# Mutational analysis of a nanobody designed against spermine/spermidine acetyltransferase

Target, spermine/spermidine acetyltransferase: MKLRICEITIENRHEIANLKVTEEQHKFIESTVEDCLGDAETTYKKDAISVGLYDGDTPIGYAMYGWFEEEEKAVYLNQFVIDSACQGKGYAKPLLRLLMDHFKTEYNCKVMYLSIHPENKLAQKLYESIGFHLTGEIEDEWLHGKGFIMKRMLN

Starting nanobody, numbered sequentially: QVQLVESGGGLVQAGGSLRLSCAASGFTEPIEVMGWYRQAPGKEREFVAAIRWNGGSTYYADSVKGRFTISRDNAKNTVYLQMNSLKPEDTAVYYCAVLVPVPGSLPRYEIYWGQGTQVTVSS

Predicted structure:
Amino acid sequence: MKLRICEITIENRHEIANLKVTEEQHKFIESTVEDCLGDAETTYKKDAISVGLYDGDTPIGYAMYGWFEEEEKAVYLNQFVIDSACQGKGYAKPLLRLLMDHFKTEYNCKVMYLSIHPENKLAQKLYESIGFHLTGEIEDEWLHGKGFIMKRMLN
Amino acid sequence: QVQLVESGGGLVQAGGSLRLSCAASGFTEPIEVMGWYRQAPGKEREFVAAIRWNGGSTYYADSVKGRFTISRDNAKNTVYLQMNSLKPEDTAVYYCAVLVPVPGSLPRYEIYWGQGTQVTVSS
């Protein structure tokens, strides 16, 4: 594995936009990568950052993140997707560690947040295995009603 | 100064159709999602359908899949809900909902609600 985080460019946008989750995951991950790219470019603008996740020259995933508040030095991982053809190959944990290191070194982030669907036990187990914990906070999700907030310190 | 103008509700026999619309105005931030919720007497408000403003991806509650179609006209900031094969169980007040991101905070958003339009399906 030679994992890399790459900015979205005119040259790579199409291949990243075509990444897909499994049909089962659509229950918990309503937005497509193309939707997220479009929203980052037009709806969220500077409040959201999209990146491609690569193994060498192969696109394997996508992430979108943004800032809660500068005072907290907090990042929110809004989307984390591994292409369906690349799942089950051990990419998830190394990519999340790469993203956490990226947040620490490039943005001086101190804490990382995300939200998971209450029924998505597989994702919860994954995030717990790398040091996230449930905060007990619940956010309203416009499609599914509730999301469980998870948190991890980055130092 | 934000306004949501809903229309298209009414009384219809089971098996019939209605088309709801909701025109949004006065928003200073980009619309992320527009959609519809409904509330029957004595029940909680429930999700019906939504459409992402950029890209146009659509989402439906299981109870309406195959019968309802959501669409948009971005130039008019208007969302439509075509409701076909209506059942008495679809009787409710239908609320337009508009989701708008809060600047400077990616996970935070505001939801704006319409006043609601009554849909009554008689058997």

All structures and binding effects described here were computed, and however plausible, none was measured.

## 1. N54Y+G104R

N54Y+G104R scored level with the starting nanobody, which remained the template. In CDR2, Y54 gave up a hydrogen bond to the backbone of target G38 and lay against target T42. In CDR3, R104 kept the backbone hydrogen bond to target D47 but brought its positive charge near target K46.

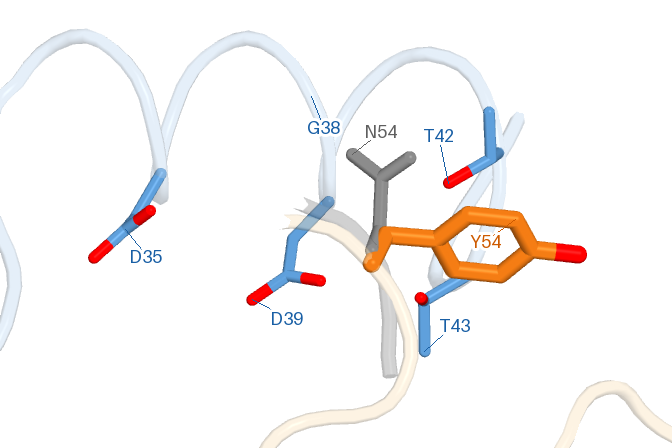
N54Y, with the old side chain in gray, the new one in orange, and target D35, G38, D39, T42 and T43 in blue. These views use one predicted model apiece and draw its polar contacts as dashes; the description keeps to bonds found in a majority of the models.

## 2. I31T+R52S

I31T+R52S was predicted to destabilize the complex severely. I31 in CDR1 had only grazed target T43, whereas R52 in CDR2 had formed salt bridges with target D35 and D39 and a hydrogen bond to target S31. The variant could not be placed reliably. Lost charge pairing was the likeliest cause, although the mutations were not separated.

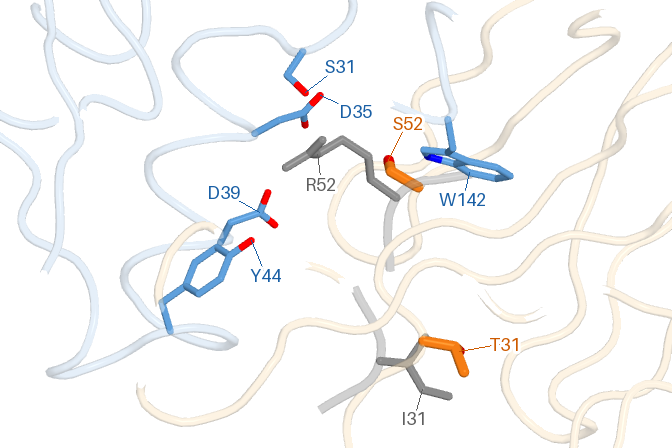
I31T+R52S with target S31, D35, D39, Y44 and W142.

## 3. G104N+S105Q

G104N+S105Q was expected to neither help nor hurt. N104 retained the backbone bond to target D47 and added a hydrogen bond to target K46, while Q105, like the serine, merely skimmed target W67 and F68. This stretch of CDR3 appeared to tolerate polar side chains.

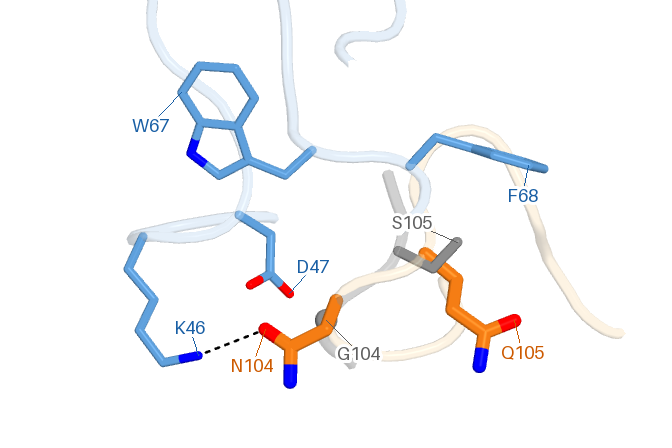
G104N+S105Q with target K46, D47, W67 and F68.

## 4. G55Y+L106A

G55Y+L106A underperformed the template in silico. L106 in CDR3 had nestled among target Y44, A48, Y65, G66 and N78. Alanine lay against only target Y44 and D47, though it gained a backbone bond to target W67. Y55 in CDR2 met target G38, and the nanobody shifted. An underfilled pocket was a plausible explanation, but the tyrosine may have contributed.

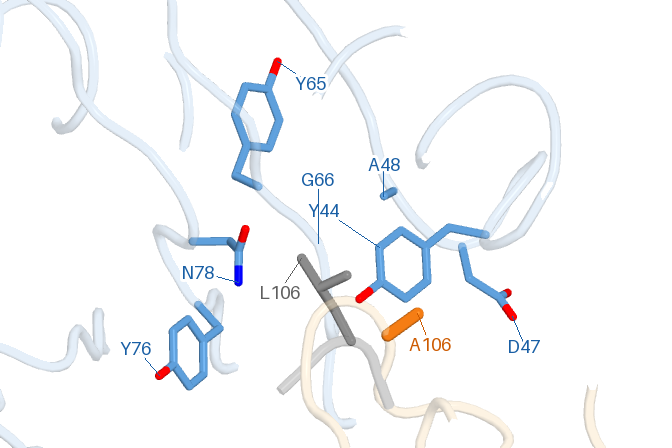
L106A with target Y44, A48, Y65, G66 and N78.

## 5. Y109L

Y109L scored below the template. The CDR3 tyrosine had hydrogen-bonded to the backbone of target D140. Leucine, which has no hydroxyl, lost that bond and only brushed target W142, suggesting that the polar contact mattered.

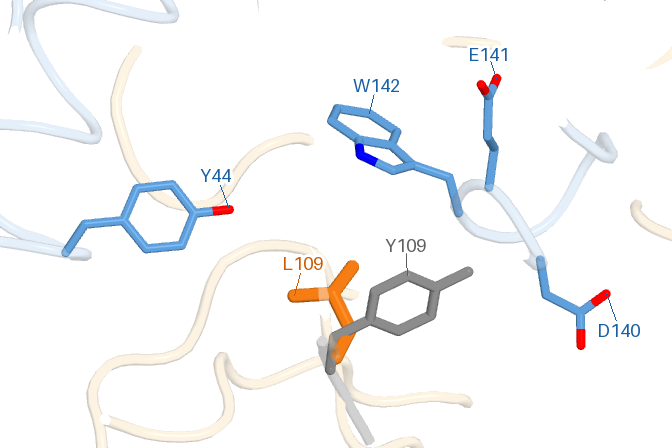
Y109L with target Y44, D140, E141 and W142.

## 6. P30L+G104Y

P30L+G104Y was expected to hurt binding. In CDR1, L30 rested on target T43 as proline had. Y104 lost the backbone bond to target D47, and binder L106 lost contact with target Y44. Arginine and asparagine had both preserved the D47 bond, so the aromatic ring may have disturbed the loop, though a cost from P30L could not be excluded.

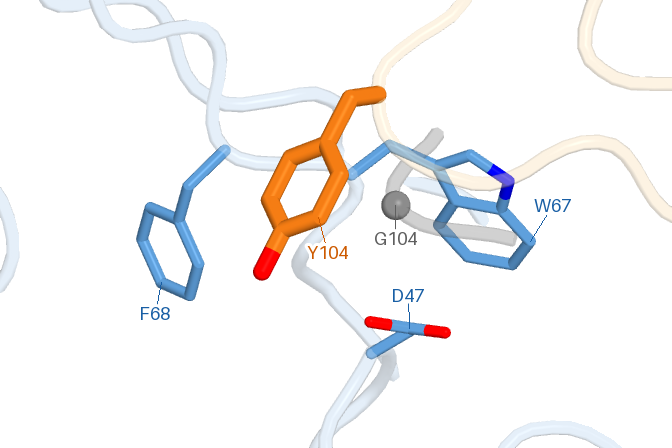
G104Y with target D47, W67 and F68.

## 7. S105L

S105L scored far below the template. Serine had made only glancing contact with target D47, W67 and F68. Leucine pressed against target E69, while binder L106 lost contact with target N78. Covering a carboxylate with a nonpolar group may have been unfavorable, but the contacts did not fully explain so large a drop.

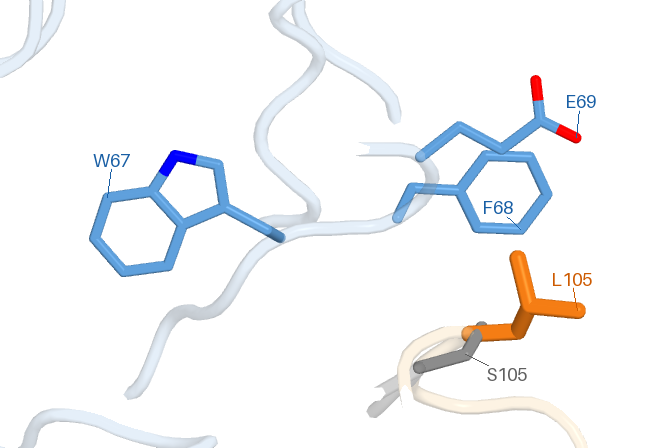
S105L with target W67, F68 and E69.

## 8. N54D

N54D was predicted to destabilize the complex strongly. Asparagine had bonded to the backbone of target G38, and with aspartate no reliable binding geometry emerged. Because the two are similar in size, the probable causes were the lost hydrogen-bond donor and repulsion from target D35 and D39.

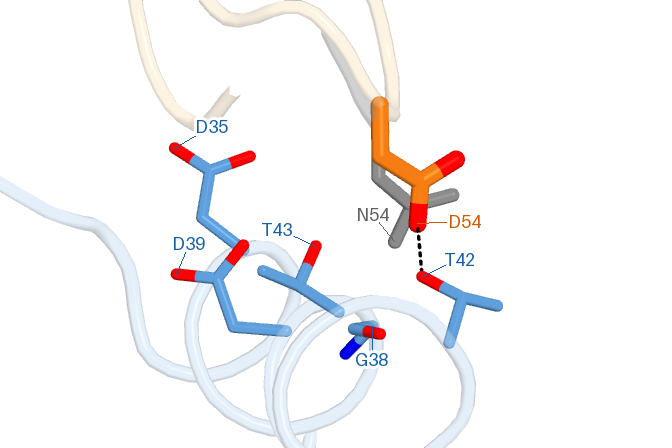
N54D with target D35, G38, D39, T42 and T43.

## 9. N54S+R108K

N54S+R108K outperformed the template in silico and replaced it. S54 kept the bond to the backbone of target G38 and added one to target T42, while K108 in CDR3 preserved the salt bridge to target E69. A small hydroxyl side chain may have suited this target helix, but the gain could not be assigned to either mutation.

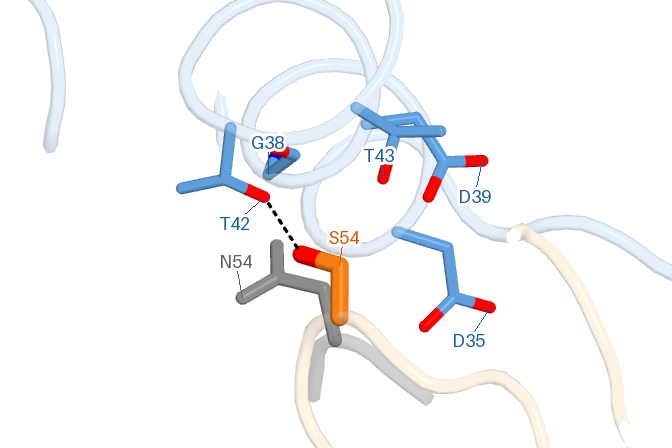
N54S with target D35, G38, D39, T42 and T43.

## 10. I111F

I111F scored below the new template. Both side chains at this CDR3 position lay against target W142, so the ring found no new partner, and binder L106 lost contact with target A48. The extra bulk may have fitted less well.

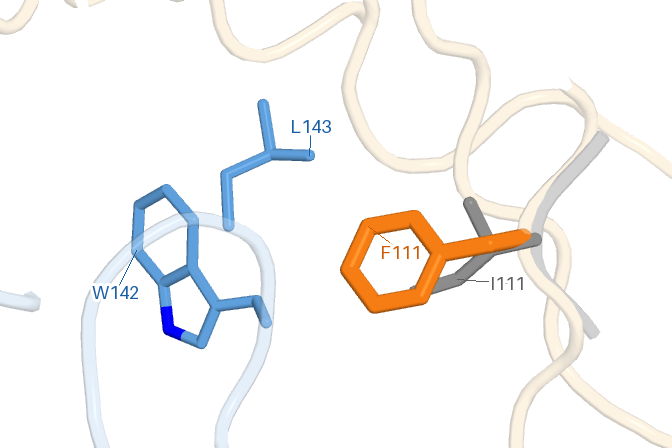
I111F with target W142 and L143.

## 11. R52N+V102H

R52N+V102H was expected to hurt binding greatly, and its position on the target was uncertain. V102 in CDR3 had scarcely reached target D47, whereas neutral asparagine could not replace the salt bridges from R52 to target D35 and D39. Together with variant 2, this implicated the arginine without isolating it.

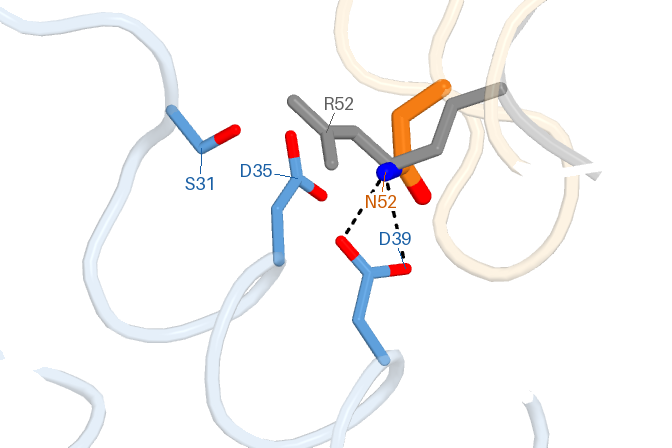
R52N with target S31, D35 and D39.

## 12. P30T+S105V

P30T+S105V underperformed in silico. T30 maintained the contact with target T43. In this template, S105 hydrogen-bonded to the backbone of target F68, whereas valine lost that bond and only grazed target W67. As with S105L, a nonpolar residue seemed ill-suited here, although removing the rigid proline may also have mattered.

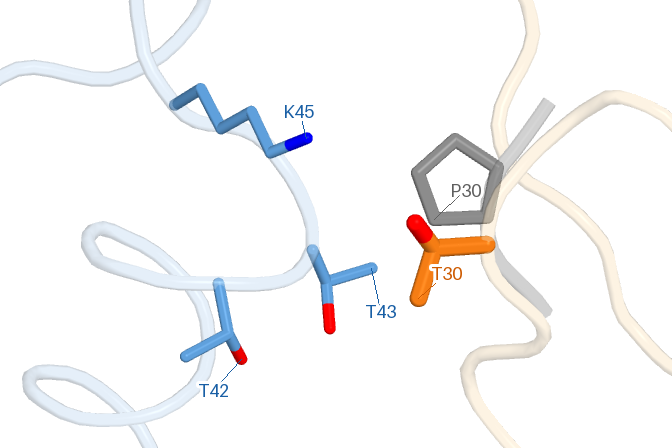
P30T with target T42, T43 and K45.

## 13. I111L

I111L was predicted to destabilize the complex. Leucine still leaned on target W142, and binder Y109 even gained a bond to that residue's backbone, so the contacts did not explain the result. Taken with I111F, it suggested a preference for the β-branched shape of isoleucine.

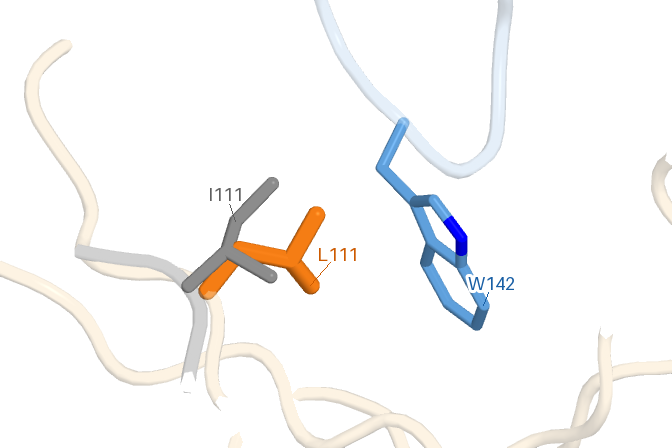
I111L with target W142.

## 14. V33F

V33F was predicted to stabilize the complex, and the variant became the template. This CDR1 position contacted target W142 and L143 both before and after. The larger aromatic side chain probably covered these hydrophobic loop residues more fully.

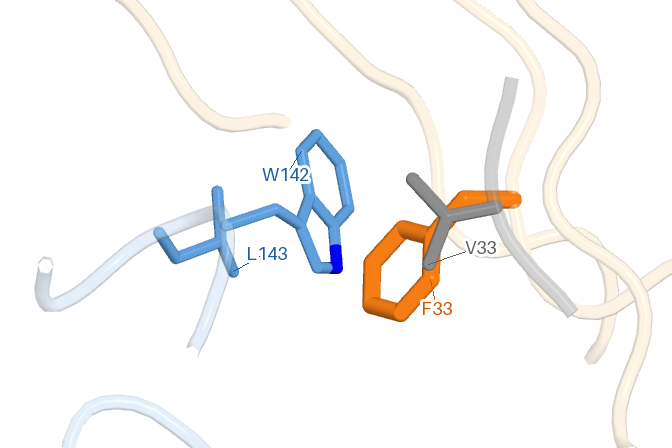
V33F with target W142 and L143.

## 15. S105R+K108R

S105R+K108R scored above the template and was carried forward. R105 took over the salt bridge to target E69, while the restored R108 lay against target F68 and bonded to its backbone. Elsewhere, binder P107 reached target E139, and binder S54 switched its hydrogen bonding from target G38 and T42 to D39. The arginines may have been complementary, one pairing with the acid and the other with its aromatic neighbor, but neither mutation was tested alone.

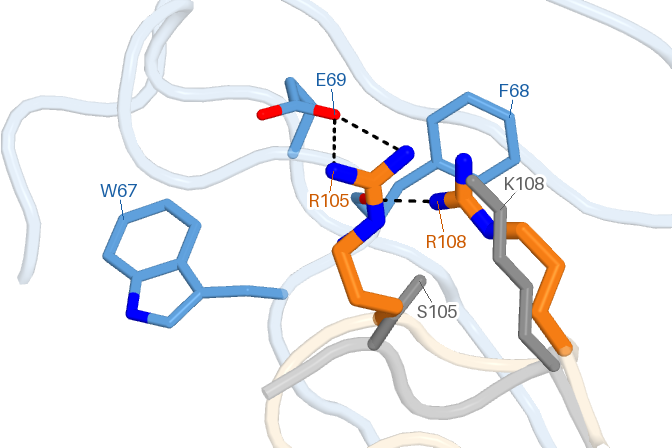
S105R+K108R with target W67, F68 and E69.

## 16. P107G

P107G scored on a par with the template and was not retained. The CDR3 proline had sat against target F68, Y76 and E139, whereas glycine only brushed the last two. Small rearrangements, including a new contact between binder A97 and target W142, may have offset the loss.

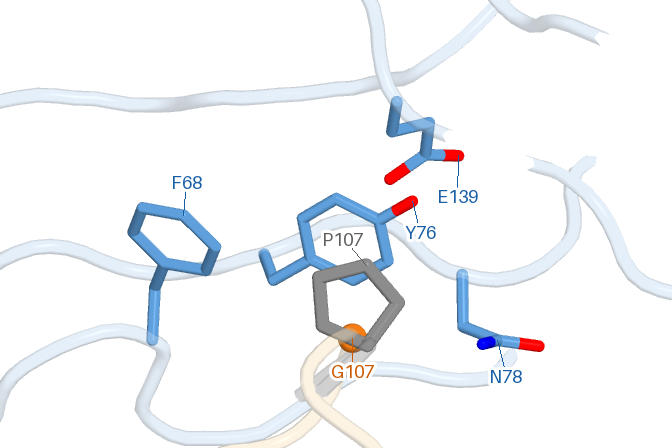
P107G with target F68, Y76, N78 and E139.

## 17. S54L+Y59L

S54L+Y59L underperformed the template by a wide margin in silico. L54 exchanged a hydrogen bond to target D39 for contact with target T42. L59, also in CDR2, stayed on target L143, and binder R108 lost its hold on target F68. Since a bulky tyrosine at position 54 had been tolerated in variant 1, size there was an incomplete explanation, and the missing Y59 ring may have contributed.

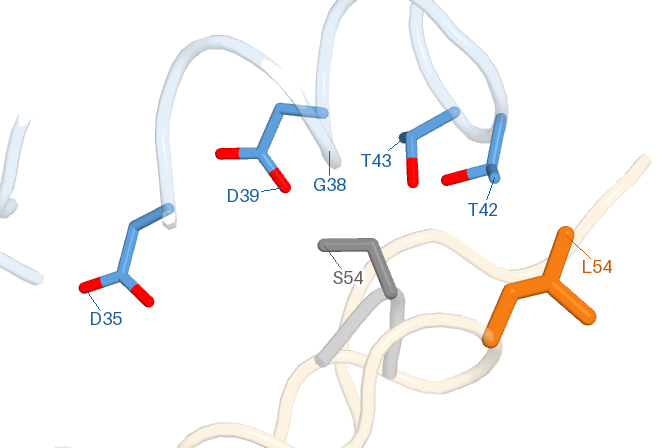
S54L with target D35, G38, D39, T42 and T43.

## Final design and target preferences

Variant 15 was the best design. It differed from the start by V33F+N54S+S105R and scored far above it, with a confidently predicted interface.

Final sequence: QVQLVESGGGLVQAGGSLRLSCAASGFTEPIEFMGWYRQAPGKEREFVAAIRWSGGSTYYADSVKGRFTISRDNAKNTVYLQMNSLKPEDTAVYYCAVLVPVPGRLPRYEIYWGQGTQVTVSS

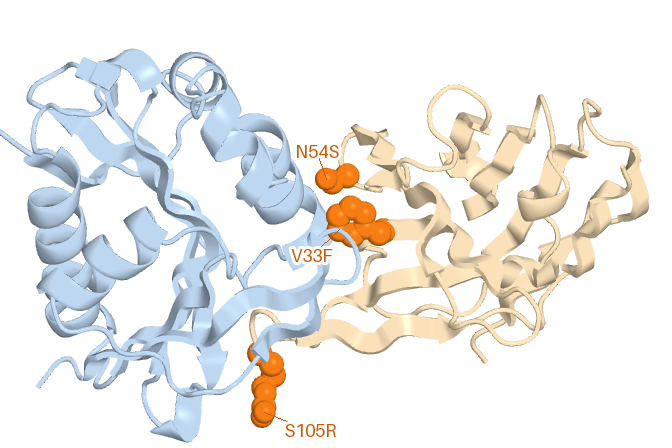
The final complex, with the target in pale blue, the nanobody in pale orange and side chains that differ from the start as orange spheres.

The predictions favored positive charge opposite the target's acidic patches, with binder R52 facing D35 and D39, and binder R105 facing E69 while R108 engaged target F68. Against target W142 and L143, they favored phenylalanine at binder position 33 and isoleucine at 111. They also supported keeping binder Y109 for its bond to the backbone of target D140. Less directly, through paired mutations, they supported a pocket-filling leucine at 106, a small neutral hydrogen-bond donor at 54 and tyrosine at 59.

The binder changes predicted to be best avoided were removal of R52, negative charge at 54, aliphatic residues at 105, leucine at 109, and leucine or phenylalanine at 111. Position 107 tolerated glycine, and position 104 accepted arginine or asparagine, both of which preserved its backbone bond to target D47.